Client: This site on a type II toxin-antitoxin RelE/ParE family toxin from Yokenella regensburgei mixes nonpolar side chains with lysines, arginines and glutamates. How can an 88-residue minibinder cover the greasy parts while accommodating the charges?

The target is: MMKYLSFIETPLFSRDRHSVMEEDEFQELQSYLLEHHEHGYVIAGTGGCQKIRWSRRNVAGKRGGIRVIYYVRLCSEKIYLLMVYPKNVKDDLTEKEKQAIAKVIHTLR

The starting binder is: NEEEKEEKLFQFAMELYFIVYRGSGISKEEFEELVSEVVKFLGEDAREDLDTIYDLMKKAEKAKGEEREKLIKKAEKILDKIFEKAQQ

Consultant: Every structure and outcome here is a computer prediction, not a measurement. The binder's first helix lies across the target's strands and helices, while its fourth meets the target around K103 and T107. Each variant is compared with the running best, initially the starting design.

Client: What do binder mutations E15→V and Q87→T do?

Consultant: They are predicted to be damaging. Valine cannot keep E15's salt bridge to target R15, and the shorter threonine loses Q87's hydrogen bond to the backbone of target T107. Either loss could be responsible.

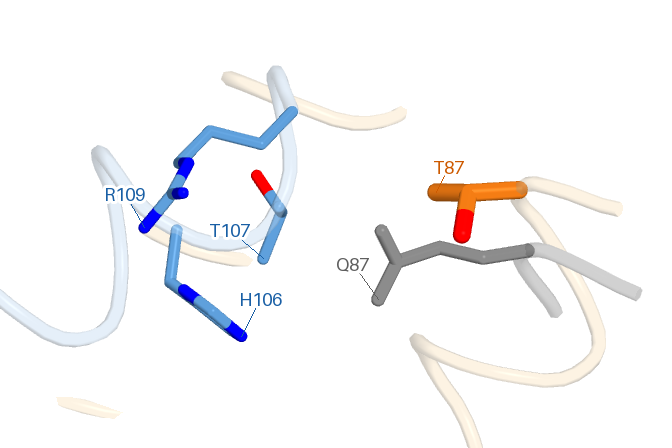
Binder Q87→T is shown near target H106, T107 and R109, with the old side chain gray, the new one orange and target residues blue. These views use one predicted model apiece and draw its polar contacts as dashes; only those that persist from model to model count as bonds in the text.

Client: And F18→H with Q87→K?

Consultant: This pair is also predicted to be damaging. F18 rests against target L12, M83, E97, A100 and I101, whereas the more polar histidine keeps only L12. K87 finds new hydrogen bonds at target H106 and R109, apparently too little compensation.

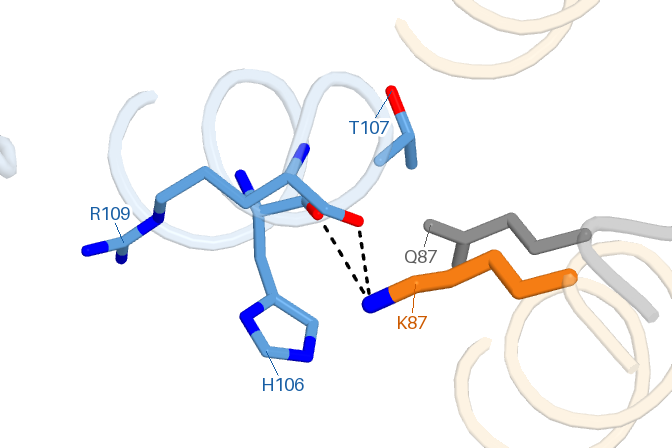
Binder Q87→K appears with target H106, T107 and R109.

Client: How about F12→Y and E76→D?

Consultant: That is predicted to be advantageous and becomes the running best. Neither residue at binder position 12 touches the target steadily, and the shorter D76 keeps the salt bridge to target K103 while packing less. The contacts do not explain the gain.

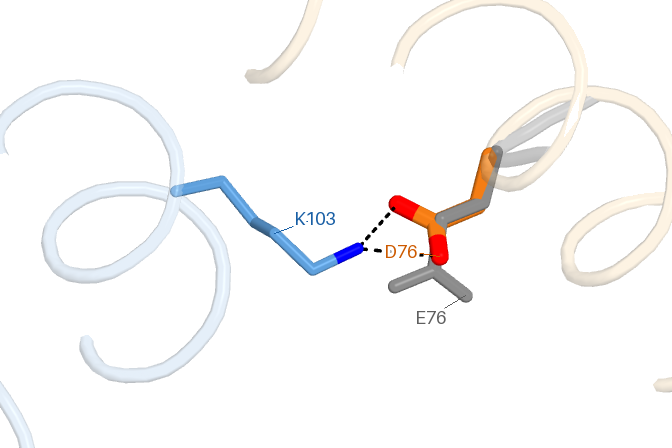
Binder E76→D is drawn beside target K103.

Client: What happens with E3→Q and E7→L?

Consultant: The variant is predicted to be damaging. Both glutamates pair with K78 on a target strand, and their neutral replacements cannot, although L7 still touches target I8. Binder F10 and M14 also lose some packing, so charge may not be the whole cause.

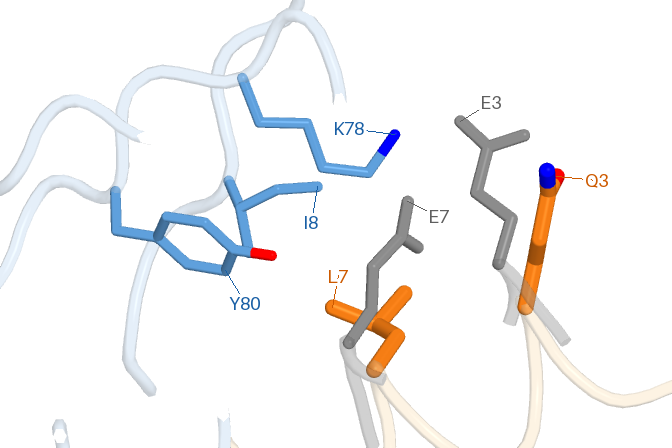
Binder E3→Q and E7→L are shown with target I8, K78 and Y80.

Client: What about Y17→F with F83→I?

Consultant: Together they are predicted to be severely damaging. Without its hydroxyl, residue 17 keeps target K103 and V104 but leaves A100. On the fourth helix, isoleucine only grazes target T107, which F83 lies against. Neighboring contacts vanish too, suggesting a looser fit along that target helix.

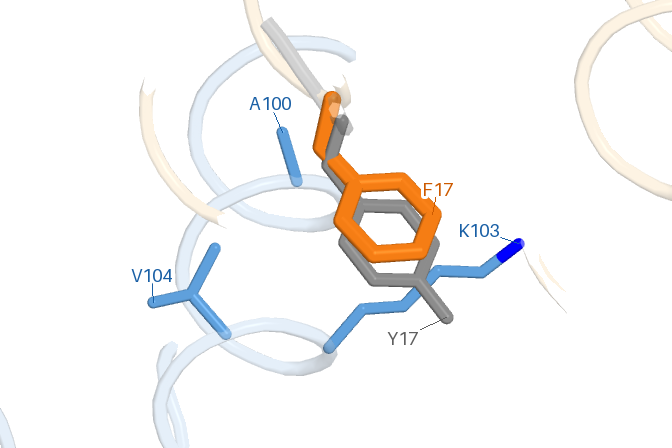
Binder Y17→F appears beside target A100, K103 and V104.

Client: And E7→I with Q11→K?

Consultant: These are predicted to be tolerated, with no clear change, so the running best stands. I7 lies against target I8 and K78 without the salt bridge. K11 keeps target P11 but drops Q11's hydrogen bond to the E9 backbone. Neither polar link seems indispensable.

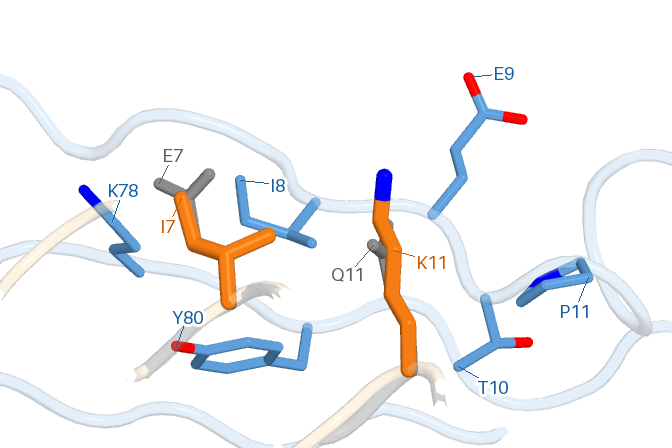
Binder E7→I and Q11→K are drawn near target I8, E9, P11 and K78.

Client: How do Q11→M and F83→Q fare?

Consultant: They are predicted to be highly damaging. Methionine trades the hydrogen bond to target E9 for packing on I8, E9, T10 and Y80, while binder F10 loses target T10. Q83 still touches target T107, but lacks the ring. Displaced packing or the missing aromatic bulk could be the cause.

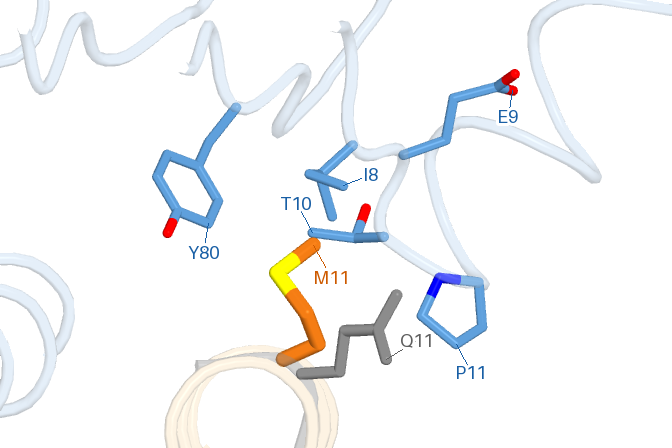
Binder Q11→M is shown with target I8, E9, T10, P11 and Y80.

Client: What about F10→I and M14→V?

Consultant: That combination is predicted to be severely damaging. F10 spans target T10, Y80, L82, V104, I105 and L108, but isoleucine reaches only Y80 and L108. V14 loses methionine's contacts with target L82 and M83. Short, branched side chains probably underfill this hydrophobic center.

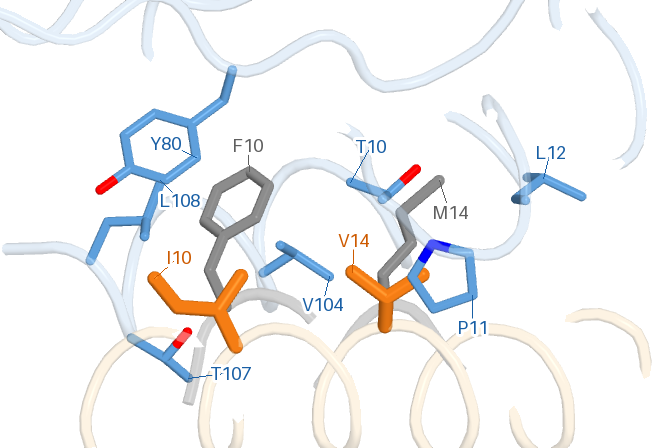
Binder F10→I and M14→V appear near target T10, Y80, V104 and L108.

Client: And A13→D with E15→D?

Consultant: These are predicted to be very damaging, and no reliable bound arrangement emerges. A13 sits against target V104, an unfriendly neighbor for a carboxylate, and a shorter acid at 15 might miss target R15. Aspartate also favors helices poorly, but these explanations remain inferences.

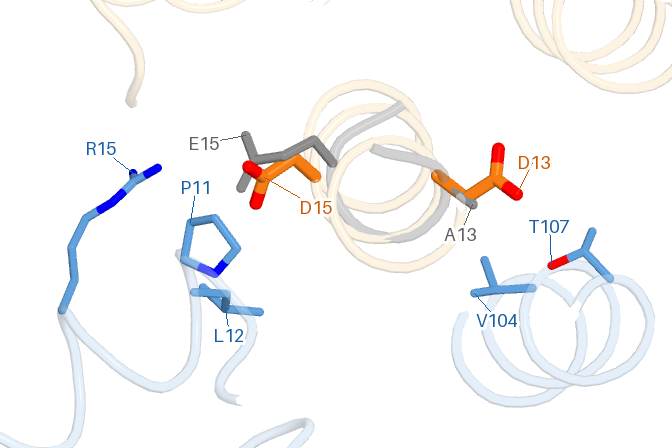
Binder A13→D and E15→D are drawn near target P11, R15 and V104.

Client: What do Y21→V and Q87→K give?

Consultant: A variant predicted to be advantageous, which becomes the running best. The compact valine keeps target K96 and A100, exchanging Q99 for E97. K87 hydrogen-bonds to target H106 and the R109 backbone in place of the T107 backbone. Either mutation could supply the gain.

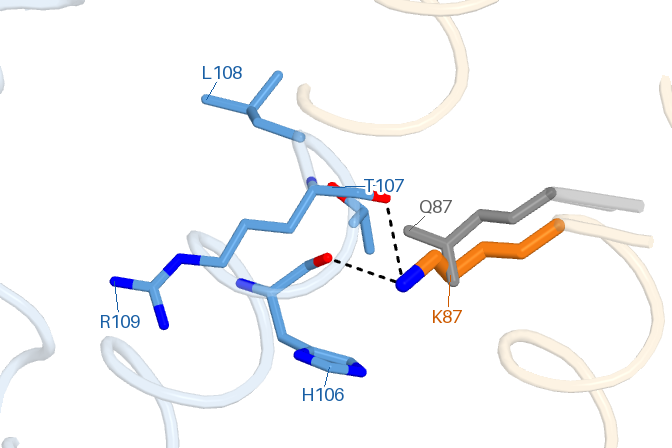
Binder Q87→K is shown beside target H106, T107, L108 and R109.

Client: How about Q11→M with A13→K?

Consultant: The pair is predicted to be damaging. M11 again gives up the bond to target E9, while K13 keeps target V104 and adds a hydrogen bond to T107. Binder E3 and E7 lose packing on the target's strands, perhaps because the larger residues nudge the helix.

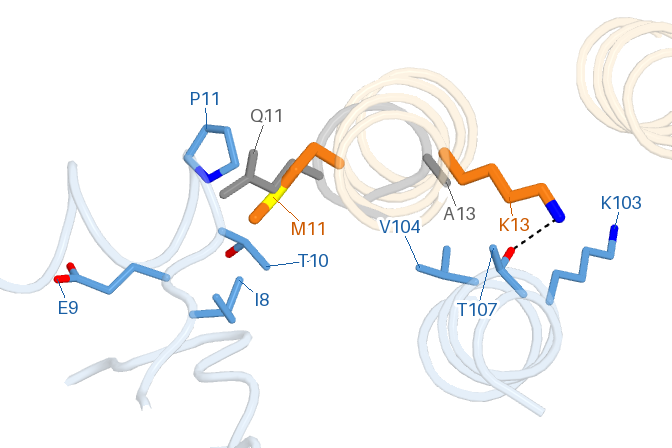
Binder Q11→M and A13→K appear near target E9, T10, V104 and T107.

Client: And Q11→K with D76→V?

Consultant: This is predicted to be tolerated, about level with the running best, which stays. K11 again touches target P11 without bonding to E9. V76 replaces a salt bridge to target K103 with packing, possibly affordable because binder D80 can also pair with that lysine.

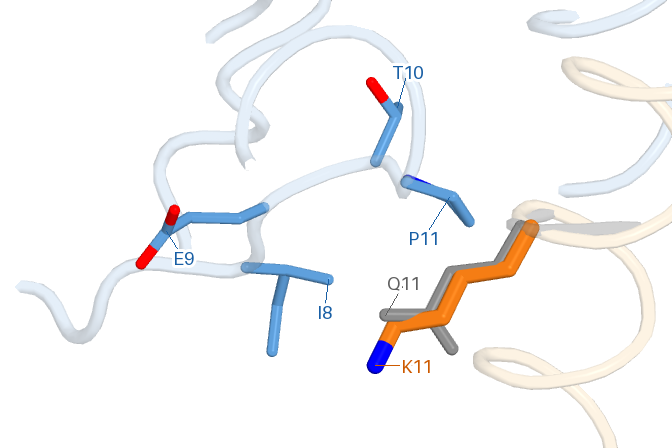
Binder Q11→K is drawn with target I8, E9, T10 and P11.

Client: What about E7→I and K87→Q?

Consultant: They are predicted to be advantageous and are carried forward. I7 leaves target K78 but keeps I8, a natural hydrophobic partner. The restored Q87 bonds to the backbone of target H106 and rests on T107, losing R109. More hydrogen bonds evidently need not mean a better design, though neither mutation is isolated.

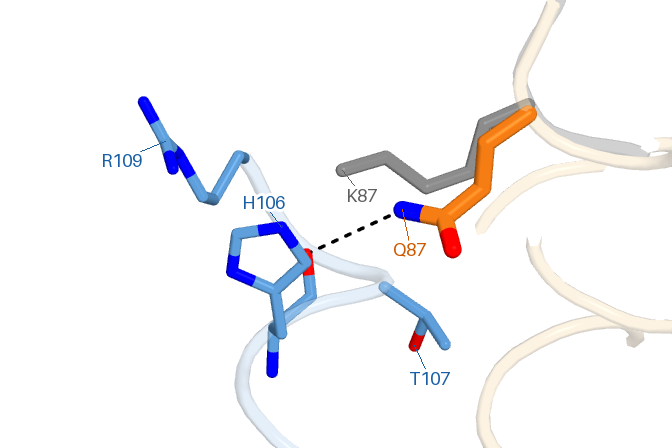
Binder K87→Q is shown near target H106, T107 and R109.

Client: How do A13→V and A63→L fare?

Consultant: The result is predicted to be damaging. Valine adds target T107 to alanine's contact with V104, but binder L9, Y17 and V21 each lose packing on that helix, suggesting crowding. Position 63 lies in a binder loop with no lasting target contact, though an indirect effect is possible.

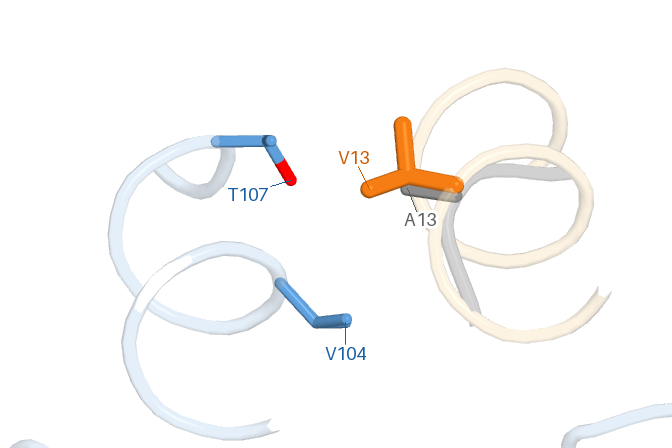
Binder A13→V appears beside target V104 and T107.

Client: And F10→R with E15→K?

Consultant: These are predicted to be severely damaging, leaving no trustworthy model of the complex. Arginine would bring charge among target Y80, L82, V104 and L108, where phenylalanine sits. Lysine would turn the attraction to target R15 into repulsion. Both are plausible causes.

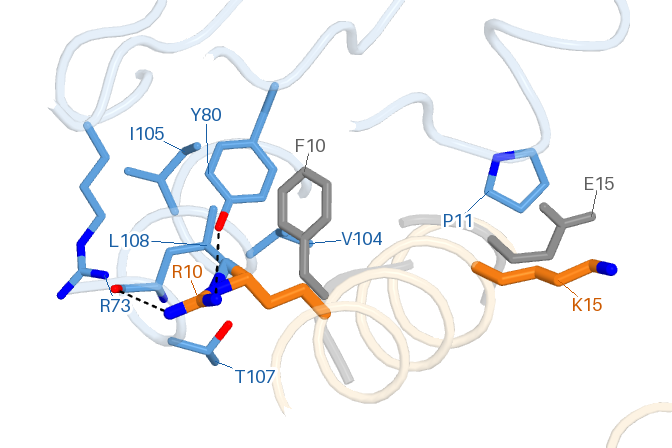
Binder F10→R and E15→K are drawn near target P11, Y80, V104 and L108.

Client: What happens with E3→Y and K73→Y?

Consultant: The variant is predicted to be tolerated, with little difference, and is not kept. E3's salt bridge to target K78 disappears, as does K73's faint touch on target K96. Neither tyrosine settles on the target, so these edge contacts appear dispensable.

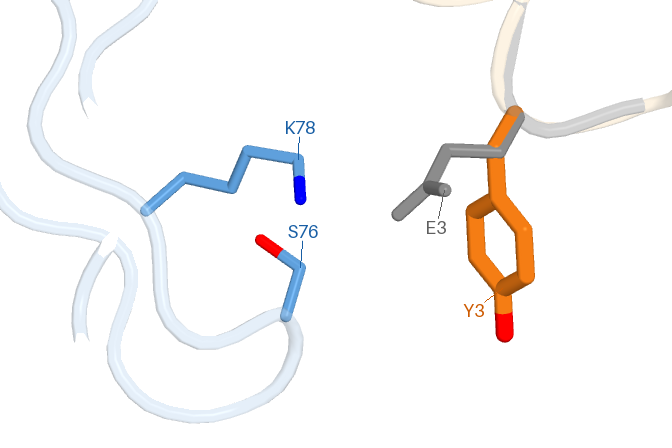
Binder E3→Y is shown with target S76 and K78.

Client: What about E3→D and R22→F?

Consultant: That is predicted to be damaging. D3 still pairs with target K78. F22 swaps a salt bridge to target E97 for packing on M83, K90, L93 and E97, while binder F18 loses target E97, A100 and I101. The new ring may gain its contacts at its neighbor's expense.

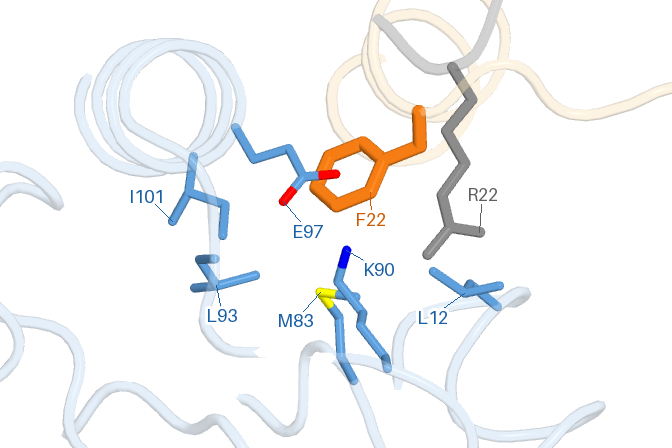
Binder R22→F appears near target M83, K90, L93 and E97.

Client: And F10→M with F18→I?

Consultant: They are predicted to be tolerated, with no clear change, and the running best stays. Flexible, nonpolar methionine keeps phenylalanine's target partners except L82. I18 only brushes target L12, M83, A100 and I101, and the contacts do not explain why that costs so little.

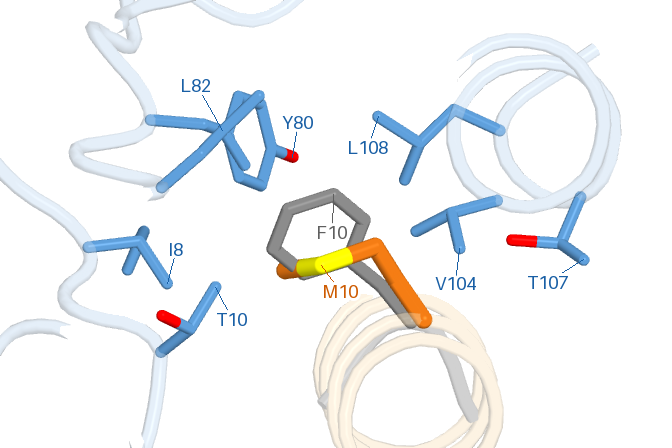
Binder F10→M is drawn near target T10, Y80, L82, V104 and L108.

Client: Which design is best overall?

Consultant: The one carrying E7→I, F12→Y, Y21→V and E76→D, with Q87 restored. It is predicted to be strongly advantageous over the start, with a confidently modelled interface.

Its sequence is: NEEEKEIKLFQYAMELYFIVVRGSGISKEEFEELVSEVVKFLGEDAREDLDTIYDLMKKAEKAKGEEREKLIKKADKILDKIFEKAQQ

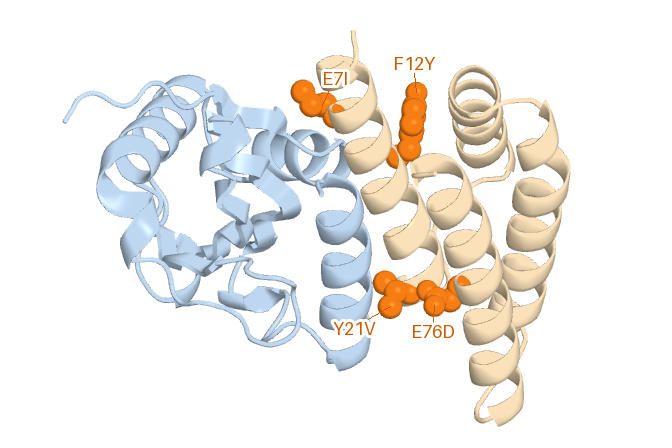
The final complex shows the target in pale blue and the binder in pale orange, with side chains that differ from the start as orange spheres.

Client: So what does this target want from a binder?

Consultant: The predictions favor a nonpolar stripe on the first helix. Binder positions 10 and 14 suit long or aromatic hydrophobic side chains against target Y80, L82 and V104. Position 18 suits a hydrophobe near target M83 and I101, though a ring is not essential. Small A13 and aromatic Y17 fit against target V104, with I7 and V21 at the ends, and the fourth helix does best retaining F83.

Around that stripe, they favor binder E15 facing target R15, R22 facing target E97, an acid near target K103, and Q87 near the target's H106 backbone. The salt bridges to target K78 look negotiable.

Since mutations come in pairs, individual blame is uncertain. Still, the predictions argue against charge at binder position 10, shortening 10 and 14 together, enlarging 13, methionine at 11, and added contacts that cost neighboring residues their packing.